Nanobody variants against a bacterial DUF3892 domain-containing protein

Target sequence: MAIRITCINKDNGFHENPNLAITHLGWIGEDGNTGKSTRLEIYNWIKNKKGEAYVADIYGNRAKVITAETYNGTQYLKTEADHSTKNNLLSLPECN

Starting nanobody, numbered sequentially along the chain: DVQLVESGGGLVQPGGSLRLSCAASGFISSIDVYGWFRQAPGKEREFIGAIVSGSNSTFYAVSVKGRFTISRDNSKNTLYLQMNSLRPEDTAVYYCAATRFSPAGGKGFKYWGQGTLVTVSS

This is the structural model for those sequences.
């Protein structure tokens, strides 16, 4: 099952890598299920359970969400590098 | 609480078009996503598509992509489903739904309308 990430929640911290500010991600599945999950939950689902996630714009252009780690081993999420930064996770609205 | 009321269902010939409406009222300011579902007689309820309340971006099931369009009129708190190129297999009760994203994840939609019947028959 693929999920579409629709919104994020961010902390108020300062991060050299701004993707580390993401605490939670709201999502919709292809079957109509929904959820709001922590960054680590989505990370593990993609990394360890071969989960598929993406963001999309209003024109249907998709960017795949992938796992990454900082130098210090902090696990985070980002969009795949072959798309413009305007389709990244940080441009999504805050979840309610 | 949240109330949803569908309207616009009826009888239409194959190849025809129909627009459904869903009026939303109550405590709707915290809704994350609105959706459309349908249930044909003897079948499980099927997800059709959704619109994200913050961005108005849309997402559609493969079965209806290219034929159905979801839109919203925020000034009237109304969700629409434009159905084109209708087929007999689109015959179903159509439901609008709304939810707040839950930290537990993997949950369906919490708030539902009563449904409106669409019949596609020659």
């Amino acid at each position: 099952m693929a999920i579409r990430i629709t919104c994020i929640n961010k902390d108020n911290g300062f991060h050299e890598n701004p993707n580390l500010a993401i605490t939670h991600l709201g999502w919709i599945g292809e079957d109509g299920n929904t959820g709001k999950s922590t960054r680590l939950e989505i990370y593990n689902w993609i990394k360890n359970k071969k989960g598929e996630a993406y963001v999309a714009d209003i024109y249907g252009n998709r960017a795949k969400v992938i796992t990454a780690e900082t130098y210090n081993g902090t696990q985070y999420l980002k969009t795949e590098a072959d798309h413009s930064t305007k389709n990244n996770l940080l441009s999504l609205p805050e979840c309610n | 609480d949240v109330q949803l009321v569908e309207s616009g269902g009826g009888l239409v010939q194959p190849g025809g078009s129909l627009r459904l409406s869903c009026a939303a009222s109550g405590f709707i300011s915290s809704i994350d996503v609105y959706g459309w579902f349908r249930q044909a007689p003897g079948k499980e309820r099927e997800f059709i598509g959704a619109i994200v309340s913050g961005s108005n971006s849309t997402f559609y099931a493969v079965s209806v992509k290219g034929r159905f369009t979801i839109s919203r009129d925020n000034s009237k708190n109304t969700l629409y489903l434009q159905m084109n190129s209708l087929r007999p297999e689109d015959t179903a009760v159509y439901y609008c739904a709304a939810t707040r994203f839950s930290p537990a994840g993997g949950k369906g939609f919490k708030y539902w309308g009563q449904g409106t019947l669409v019949t596609v028959s020659s």

All structures and changes in binding described here come from computation, not from experiment.

1. Problem: What does D32L, in the binder's CDR1, do to the starting design? Solution: It is predicted to weaken binding, so Asp32 stays. The aspartate lies against target Asn96 and hydrogen-bonds to both its backbone and its side chain. Leucine's side chain cannot make these bonds, which may be why the variant cannot be placed reliably on the target.

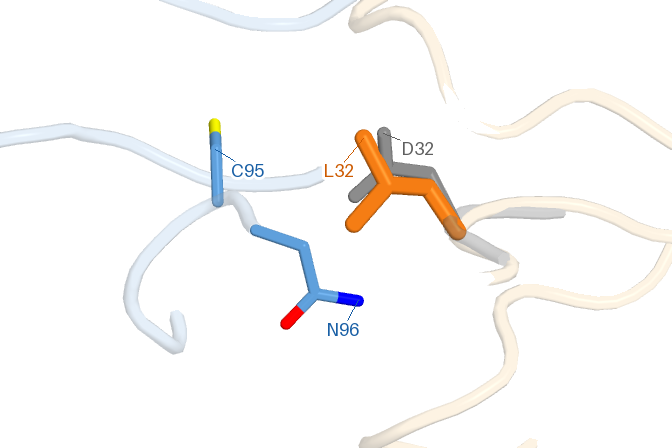
D32L overlaid on the earlier pose near target Cys95 and Asn96, with the old side chain gray, the new one orange and target residues blue. Here and below, any dashes link polar atoms that lie close in one sampled model; the text counts only contacts that most of the models share.

2. Problem: How does V52F in CDR2 fare? Solution: Predicted binding is stronger, and this becomes the best design so far. Valine touches only target Thr6, whereas phenylalanine also reaches Arg4 and Ile28, so the ring probably helps by covering more of the target's strands. Elsewhere, binder Arg100 settles against target Asn96, binder Asp32 loses its bond to that residue's side chain, and binder Lys65 is no longer near the like charge of target Arg62.

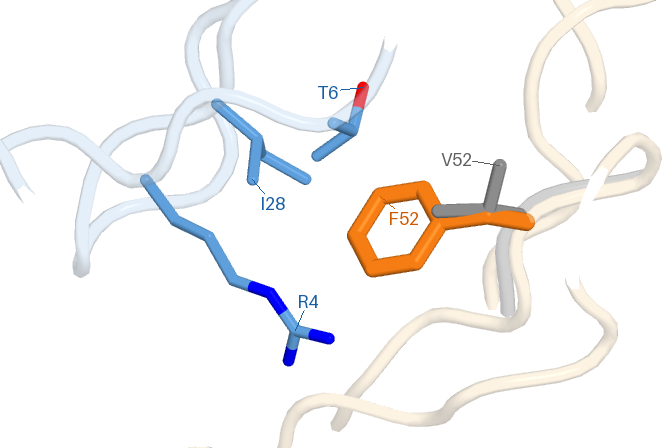
V52F with target Arg4, Thr6 and Ile28.

3. Problem: With Phe52 carried forward, what follows from F59Q in CDR2? Solution: Predicted affinity is much lower, and the edit is dropped. Binder Phe59 rests across target Ile28, Gly29 and Glu30, while the glutamine variant has no dependable pose. A flexible polar amide is probably a poor substitute for the broad ring.

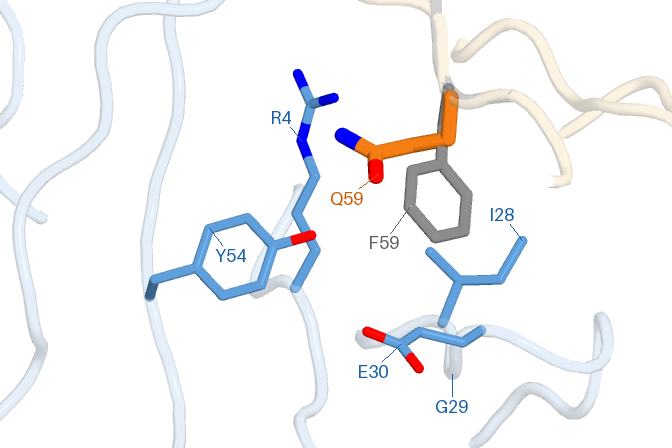
F59Q overlaid on the earlier pose, with target Arg4, Ile28, Gly29, Glu30 and Tyr54.

4. Problem: What is the effect of D32N in CDR1? Solution: The calculation disfavors it, and Asp32 remains. Asparagine still sits against target Asn96 but loses the hydrogen bond to its backbone, and binder Arg100 loses contact there too. Since the two side chains have nearly the same shape, the carboxylate itself appears to matter.

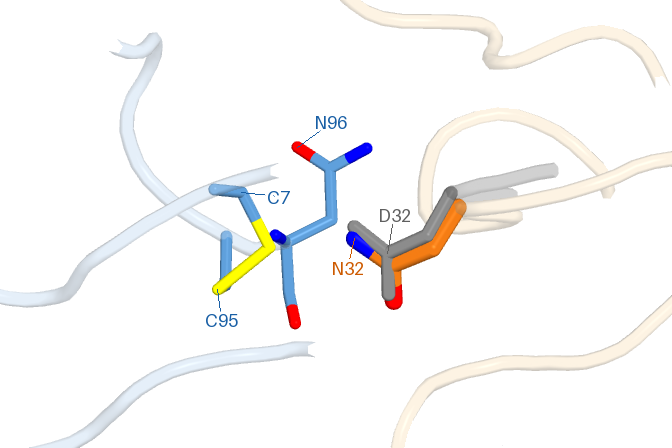
D32N with target Cys7, Cys95 and Asn96.

5. Problem: How does the design respond to N56G in CDR2? Solution: Predicted binding is far weaker, so Asn56 is kept. It has no consistent contact with the target, yet the glycine variant's placement is uncertain. The contacts do not explain this, although glycine might loosen the loop.

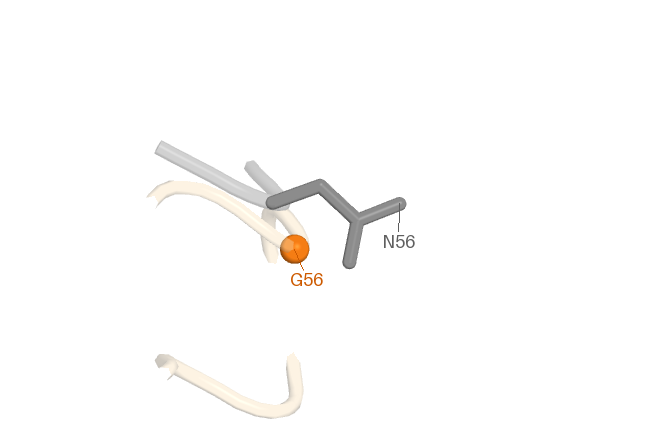
N56G, with no target residue close enough to draw.

6. Problem: What happens with S57M in CDR2? Solution: The edit is strongly disfavored by the calculation and is set aside. Binder Ser57 hydrogen-bonds to target Arg4, whereas methionine yields no convincing complex. The missing hydroxyl, the added bulk or both may be responsible.

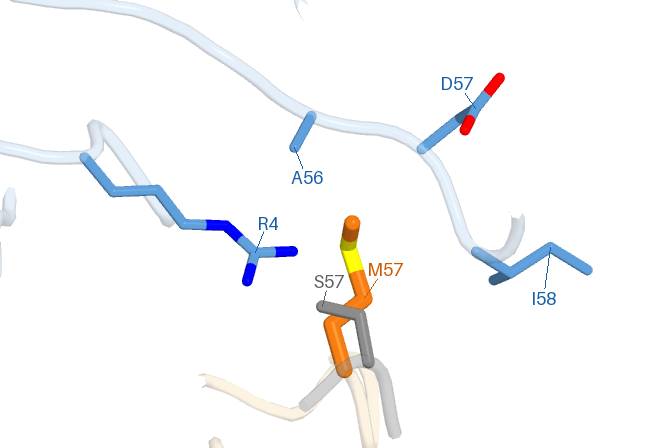
S57M with target Arg4, Ala56, Asp57 and Ile58.

7. Problem: What do K107G and G108P do together in CDR3? Solution: They are predicted to weaken binding, and neither is kept. Binder position 107 goes from grazing target Thr34 to a backbone hydrogen bond with it, and binder Thr99 gains contact there too. However, binder position 108 loses its backbone bond to Thr34 and only brushes target Asn33. Proline's rigid backbone, with no amide hydrogen, could be the cause, but this round cannot separate the edits.

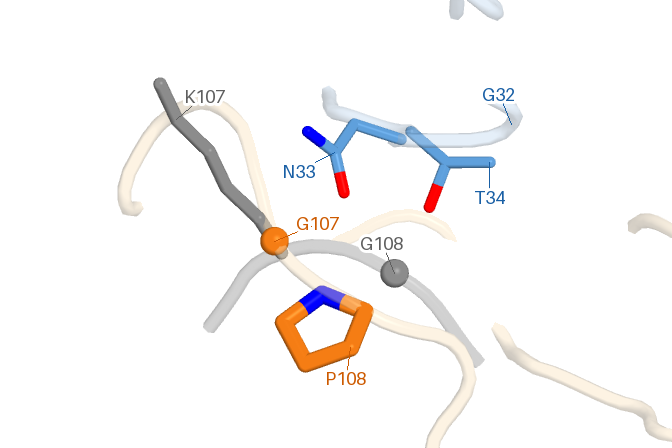
K107G and G108P with target Gly32, Asn33 and Thr34.

8. Problem: How does the CDR1 pair I31V and D32L fare? Solution: Predicted affinity is far lower, so both are dropped. The binder's Ile31 backbone and Asp32 hydrogen-bond to target Asn96 beforehand, and no reliable pose emerges afterward. D32L is disfavored alone in round 1, but on a different design, so the share due to I31V is unknown.

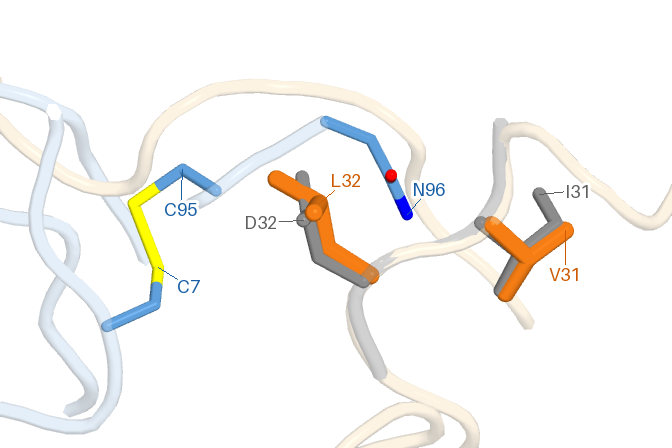
I31V and D32L overlaid on the earlier pose, with target Cys7, Cys95 and Asn96.

9. Problem: What comes of D32T in CDR1? Solution: It is predicted to weaken binding greatly, and Asp32 stays. The threonine variant cannot be positioned with confidence. Its neutral, branched side chain is polar, but apparently cannot reproduce aspartate's bond to the backbone of target Asn96.

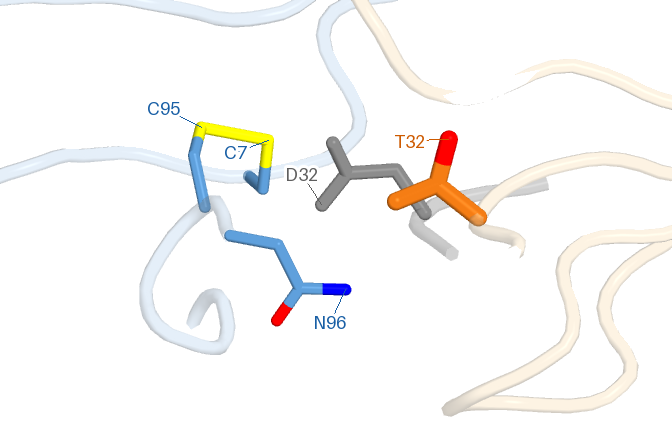
D32T with target Cys7, Cys95 and Asn96.

10. Problem: What does F59E in CDR2 do? Solution: The calculation strongly disfavors it, so Phe59 remains. With the ring over target Ile28, Gly29 and Glu30 gone, no trustworthy pose is found. Repulsion from Glu30 may contribute, but neutral glutamine also fares badly, which points to lost packing as the shared cause.

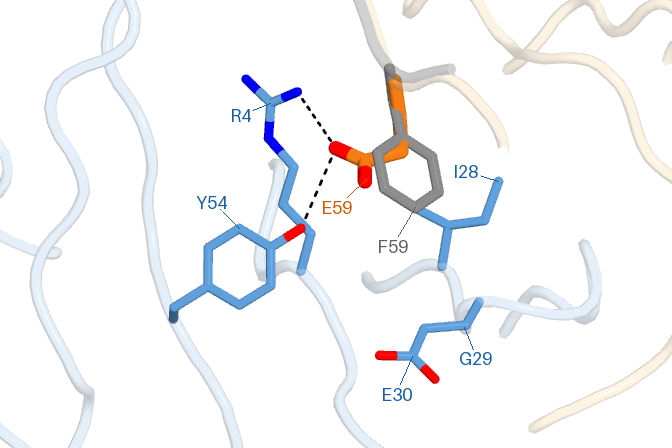
F59E with target Arg4, Ile28, Gly29, Glu30 and Tyr54.

11. Problem: What results from combining F59T in CDR2 with F101H in CDR3? Solution: Predicted binding is much weaker, and the pair is discarded. Binder Phe59 covers target Ile28 through Glu30, and binder Phe101 covers target Cys7, Gly26, Trp27, Thr34 and Lys36. Smaller, more polar residues at both sites leave the binding arrangement unresolved. Since other edits at position 59 are damaging alone, the effect of F101H cannot be judged.

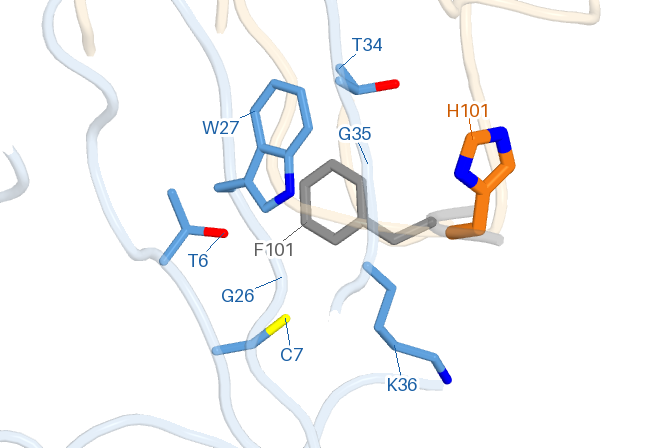
F101H overlaid on the earlier pose, with target residues including Cys7, Gly26, Trp27, Thr34 and Lys36.

12. Problem: How does the design respond to S55D in CDR2? Solution: Predicted affinity is much higher, and Asp55 joins Phe52 in the best design so far. Serine only grazes target Pro93, and aspartate adds just a faint touch on target Ile58. These contacts do not account for so large a gain. Longer-range electrostatics or a steadier loop might.

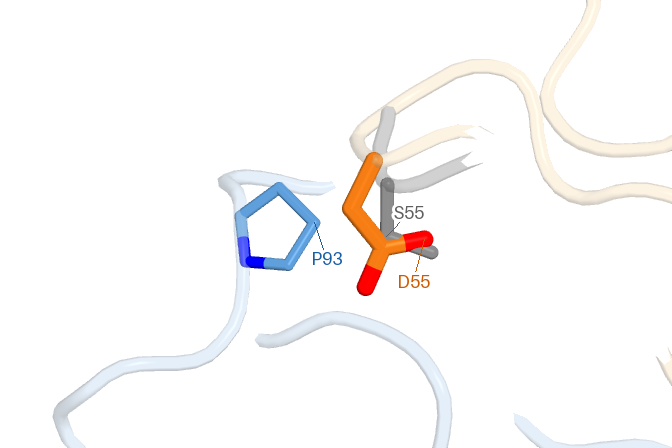
S55D with target Pro93.

13. Problem: What is the effect of G108L in CDR3? Solution: Predicted binding is essentially unchanged, and Gly108 is retained. Glycine lightly touches target Asn33 and Thr34, and leucine only Asn33. The larger side chain seems to be tolerated without finding a useful surface to cover.

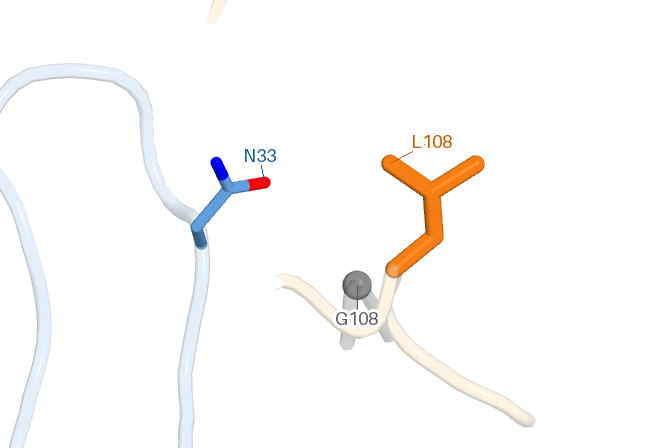
G108L with target Asn33.

14. Problem: What happens with G54D in CDR2? Solution: This edit is predicted to weaken binding sharply and is not kept. Binder Gly54 just reaches target Pro93, and the aspartate variant has no well-defined pose. The loop may need glycine's small size or backbone freedom, or the new charge may be repelled by nearby target Glu94.

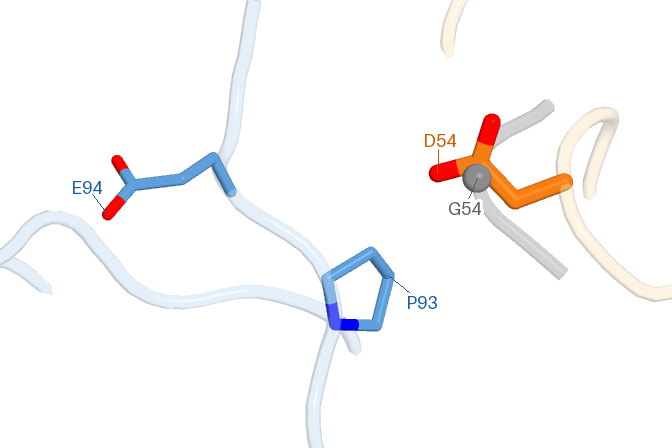
G54D with target Pro93 and Glu94.

15. Problem: How do F52N in CDR2 and K107Q in CDR3 fare together? Solution: The calculation strongly disfavors them, and neither carries forward. Binder Asn52 hydrogen-bonds to the backbone of target Thr6 but gives up the ring's packing against Arg4, Thr6 and Ile28. Binder Ser57 and Arg100 also lose their packing with target Ile58 and Asn96, respectively. Binder Gln107 preserves lysine's backbone bonds to target Thr34, so F52N is the likelier cause, though it is not tested alone.

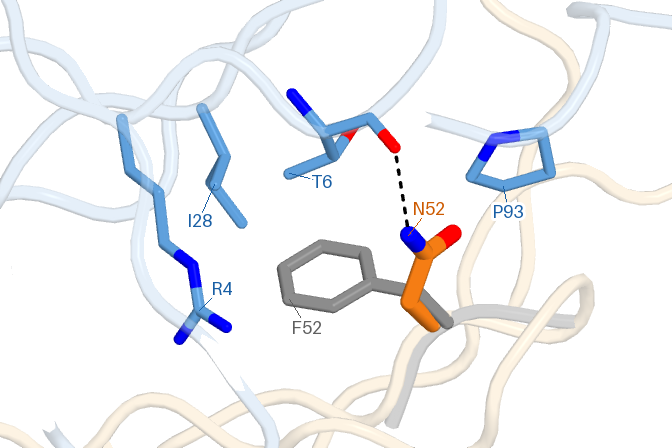
F52N with target Arg4, Thr6, Ile28 and Pro93.

16. Problem: What comes of T58Q in CDR2? Solution: Predicted affinity is about the same, so Thr58 stays. Both residues hydrogen-bond to target Arg4 through their own backbone, which probably explains why this side-chain swap matters so little.

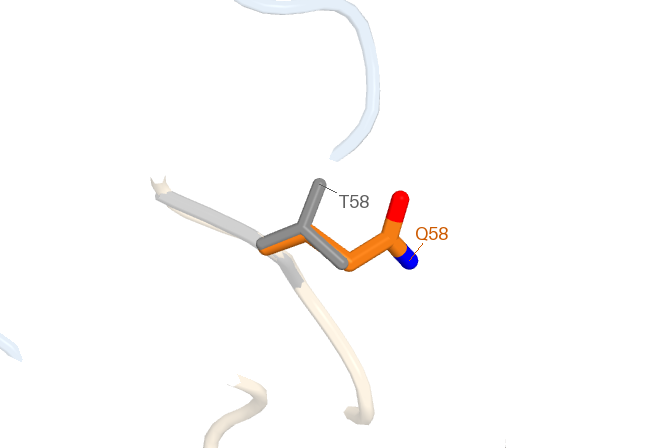
T58Q, with no target residue near enough to draw.

17. Problem: What do P103L and F109W do together in CDR3? Solution: They are predicted to strengthen binding, and both enter the best design so far. Binder Leu103 lies against target Lys36, which proline only skims. Binder Trp109 keeps the aromatic contact with target Thr34 and adds a hydrogen bond to the backbone of target Gly32, presumably through its indole NH. Meanwhile, binder Ser57 loses packing with target Ile58, as does binder Phe101 with target Trp27 and Lys36. Either edit, or both, could supply the gain.

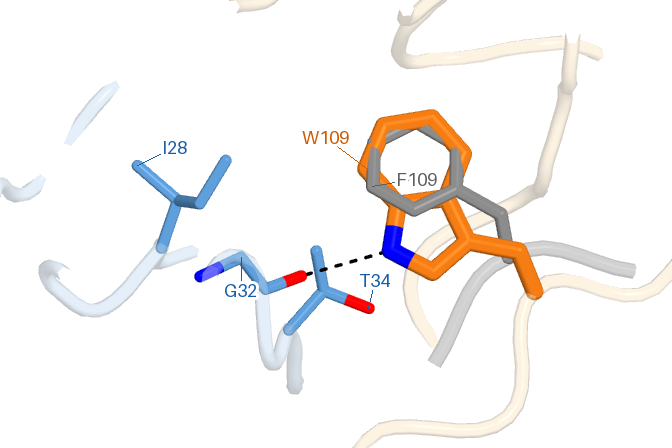
F109W with target Ile28, Gly32 and Thr34.

18. Problem: What does D32S in CDR1 do to this design? Solution: Predicted binding is far weaker, and Asp32 is kept. Serine scarcely reaches target Asn96 and loses the bond to its backbone. Hydrogen bonds from binder Ser29 and Arg100 to Asn96 also disappear, along with the backbone bond between binder Ser102 and target Lys36. This suggests that Asp32 helps hold both CDR1 and CDR3 in place on the target.

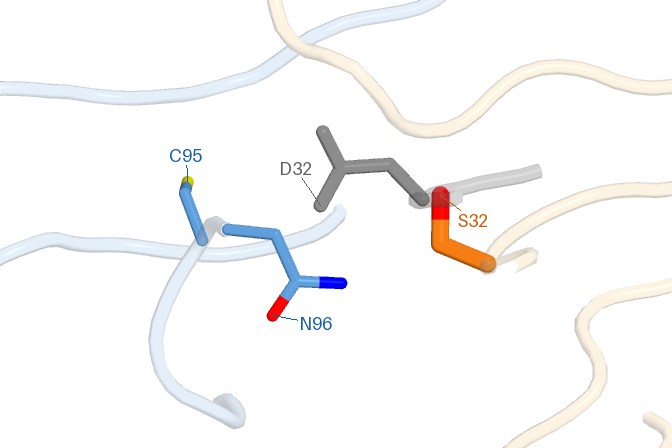
D32S with target Cys95 and Asn96.

The best design overall carries V52F, S55D, P103L and F109W, and its predicted binding is far stronger than the starting design's, with a confidently modelled interface.

Final sequence: DVQLVESGGGLVQPGGSLRLSCAASGFISSIDVYGWFRQAPGKEREFIGAIFSGDNSTFYAVSVKGRFTISRDNSKNTLYLQMNSLRPEDTAVYYCAATRFSLAGGKGWKYWGQGTLVTVSS

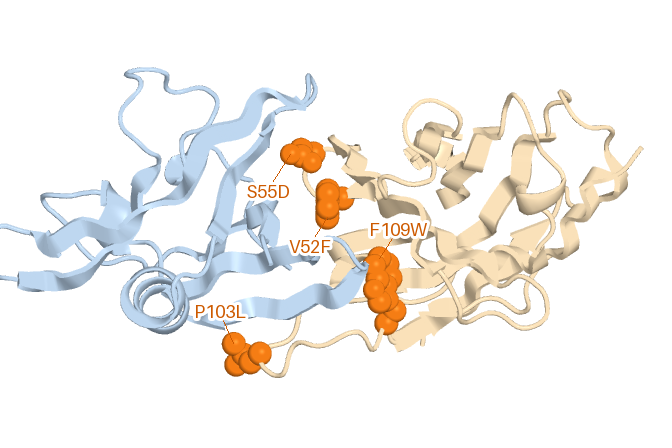
The whole final complex, with the target pale blue, the binder pale orange and side chains that differ from the start as orange spheres.

The predictions favor a binder that lays aromatic rings across this target's strands and an adjoining loop. Binder Phe52 covers target Arg4, Thr6 and Ile28, and binder Phe59 covers target Ile28 through Glu30. Binder Phe47 and Phe101 extend this surface in the model, though neither is tested alone. In CDR3, Leu103 and Trp109 are favored as a pair, flanking backbone bonds from binder Ser102 and Gly106 to target Lys36 and Thr34.

Among the binder's polar residues, the predictions favor Asp32 against target Asn96, Ser57 bonded to target Arg4, and Asp55 beside target Pro93. They argue against replacing Asp32, even with asparagine, against polar substitutes for Phe59, and against disturbing CDR2 with G54D, N56G or S57M. Glutamine at binder position 58 and leucine at 108 are tolerated but bring no predicted gain.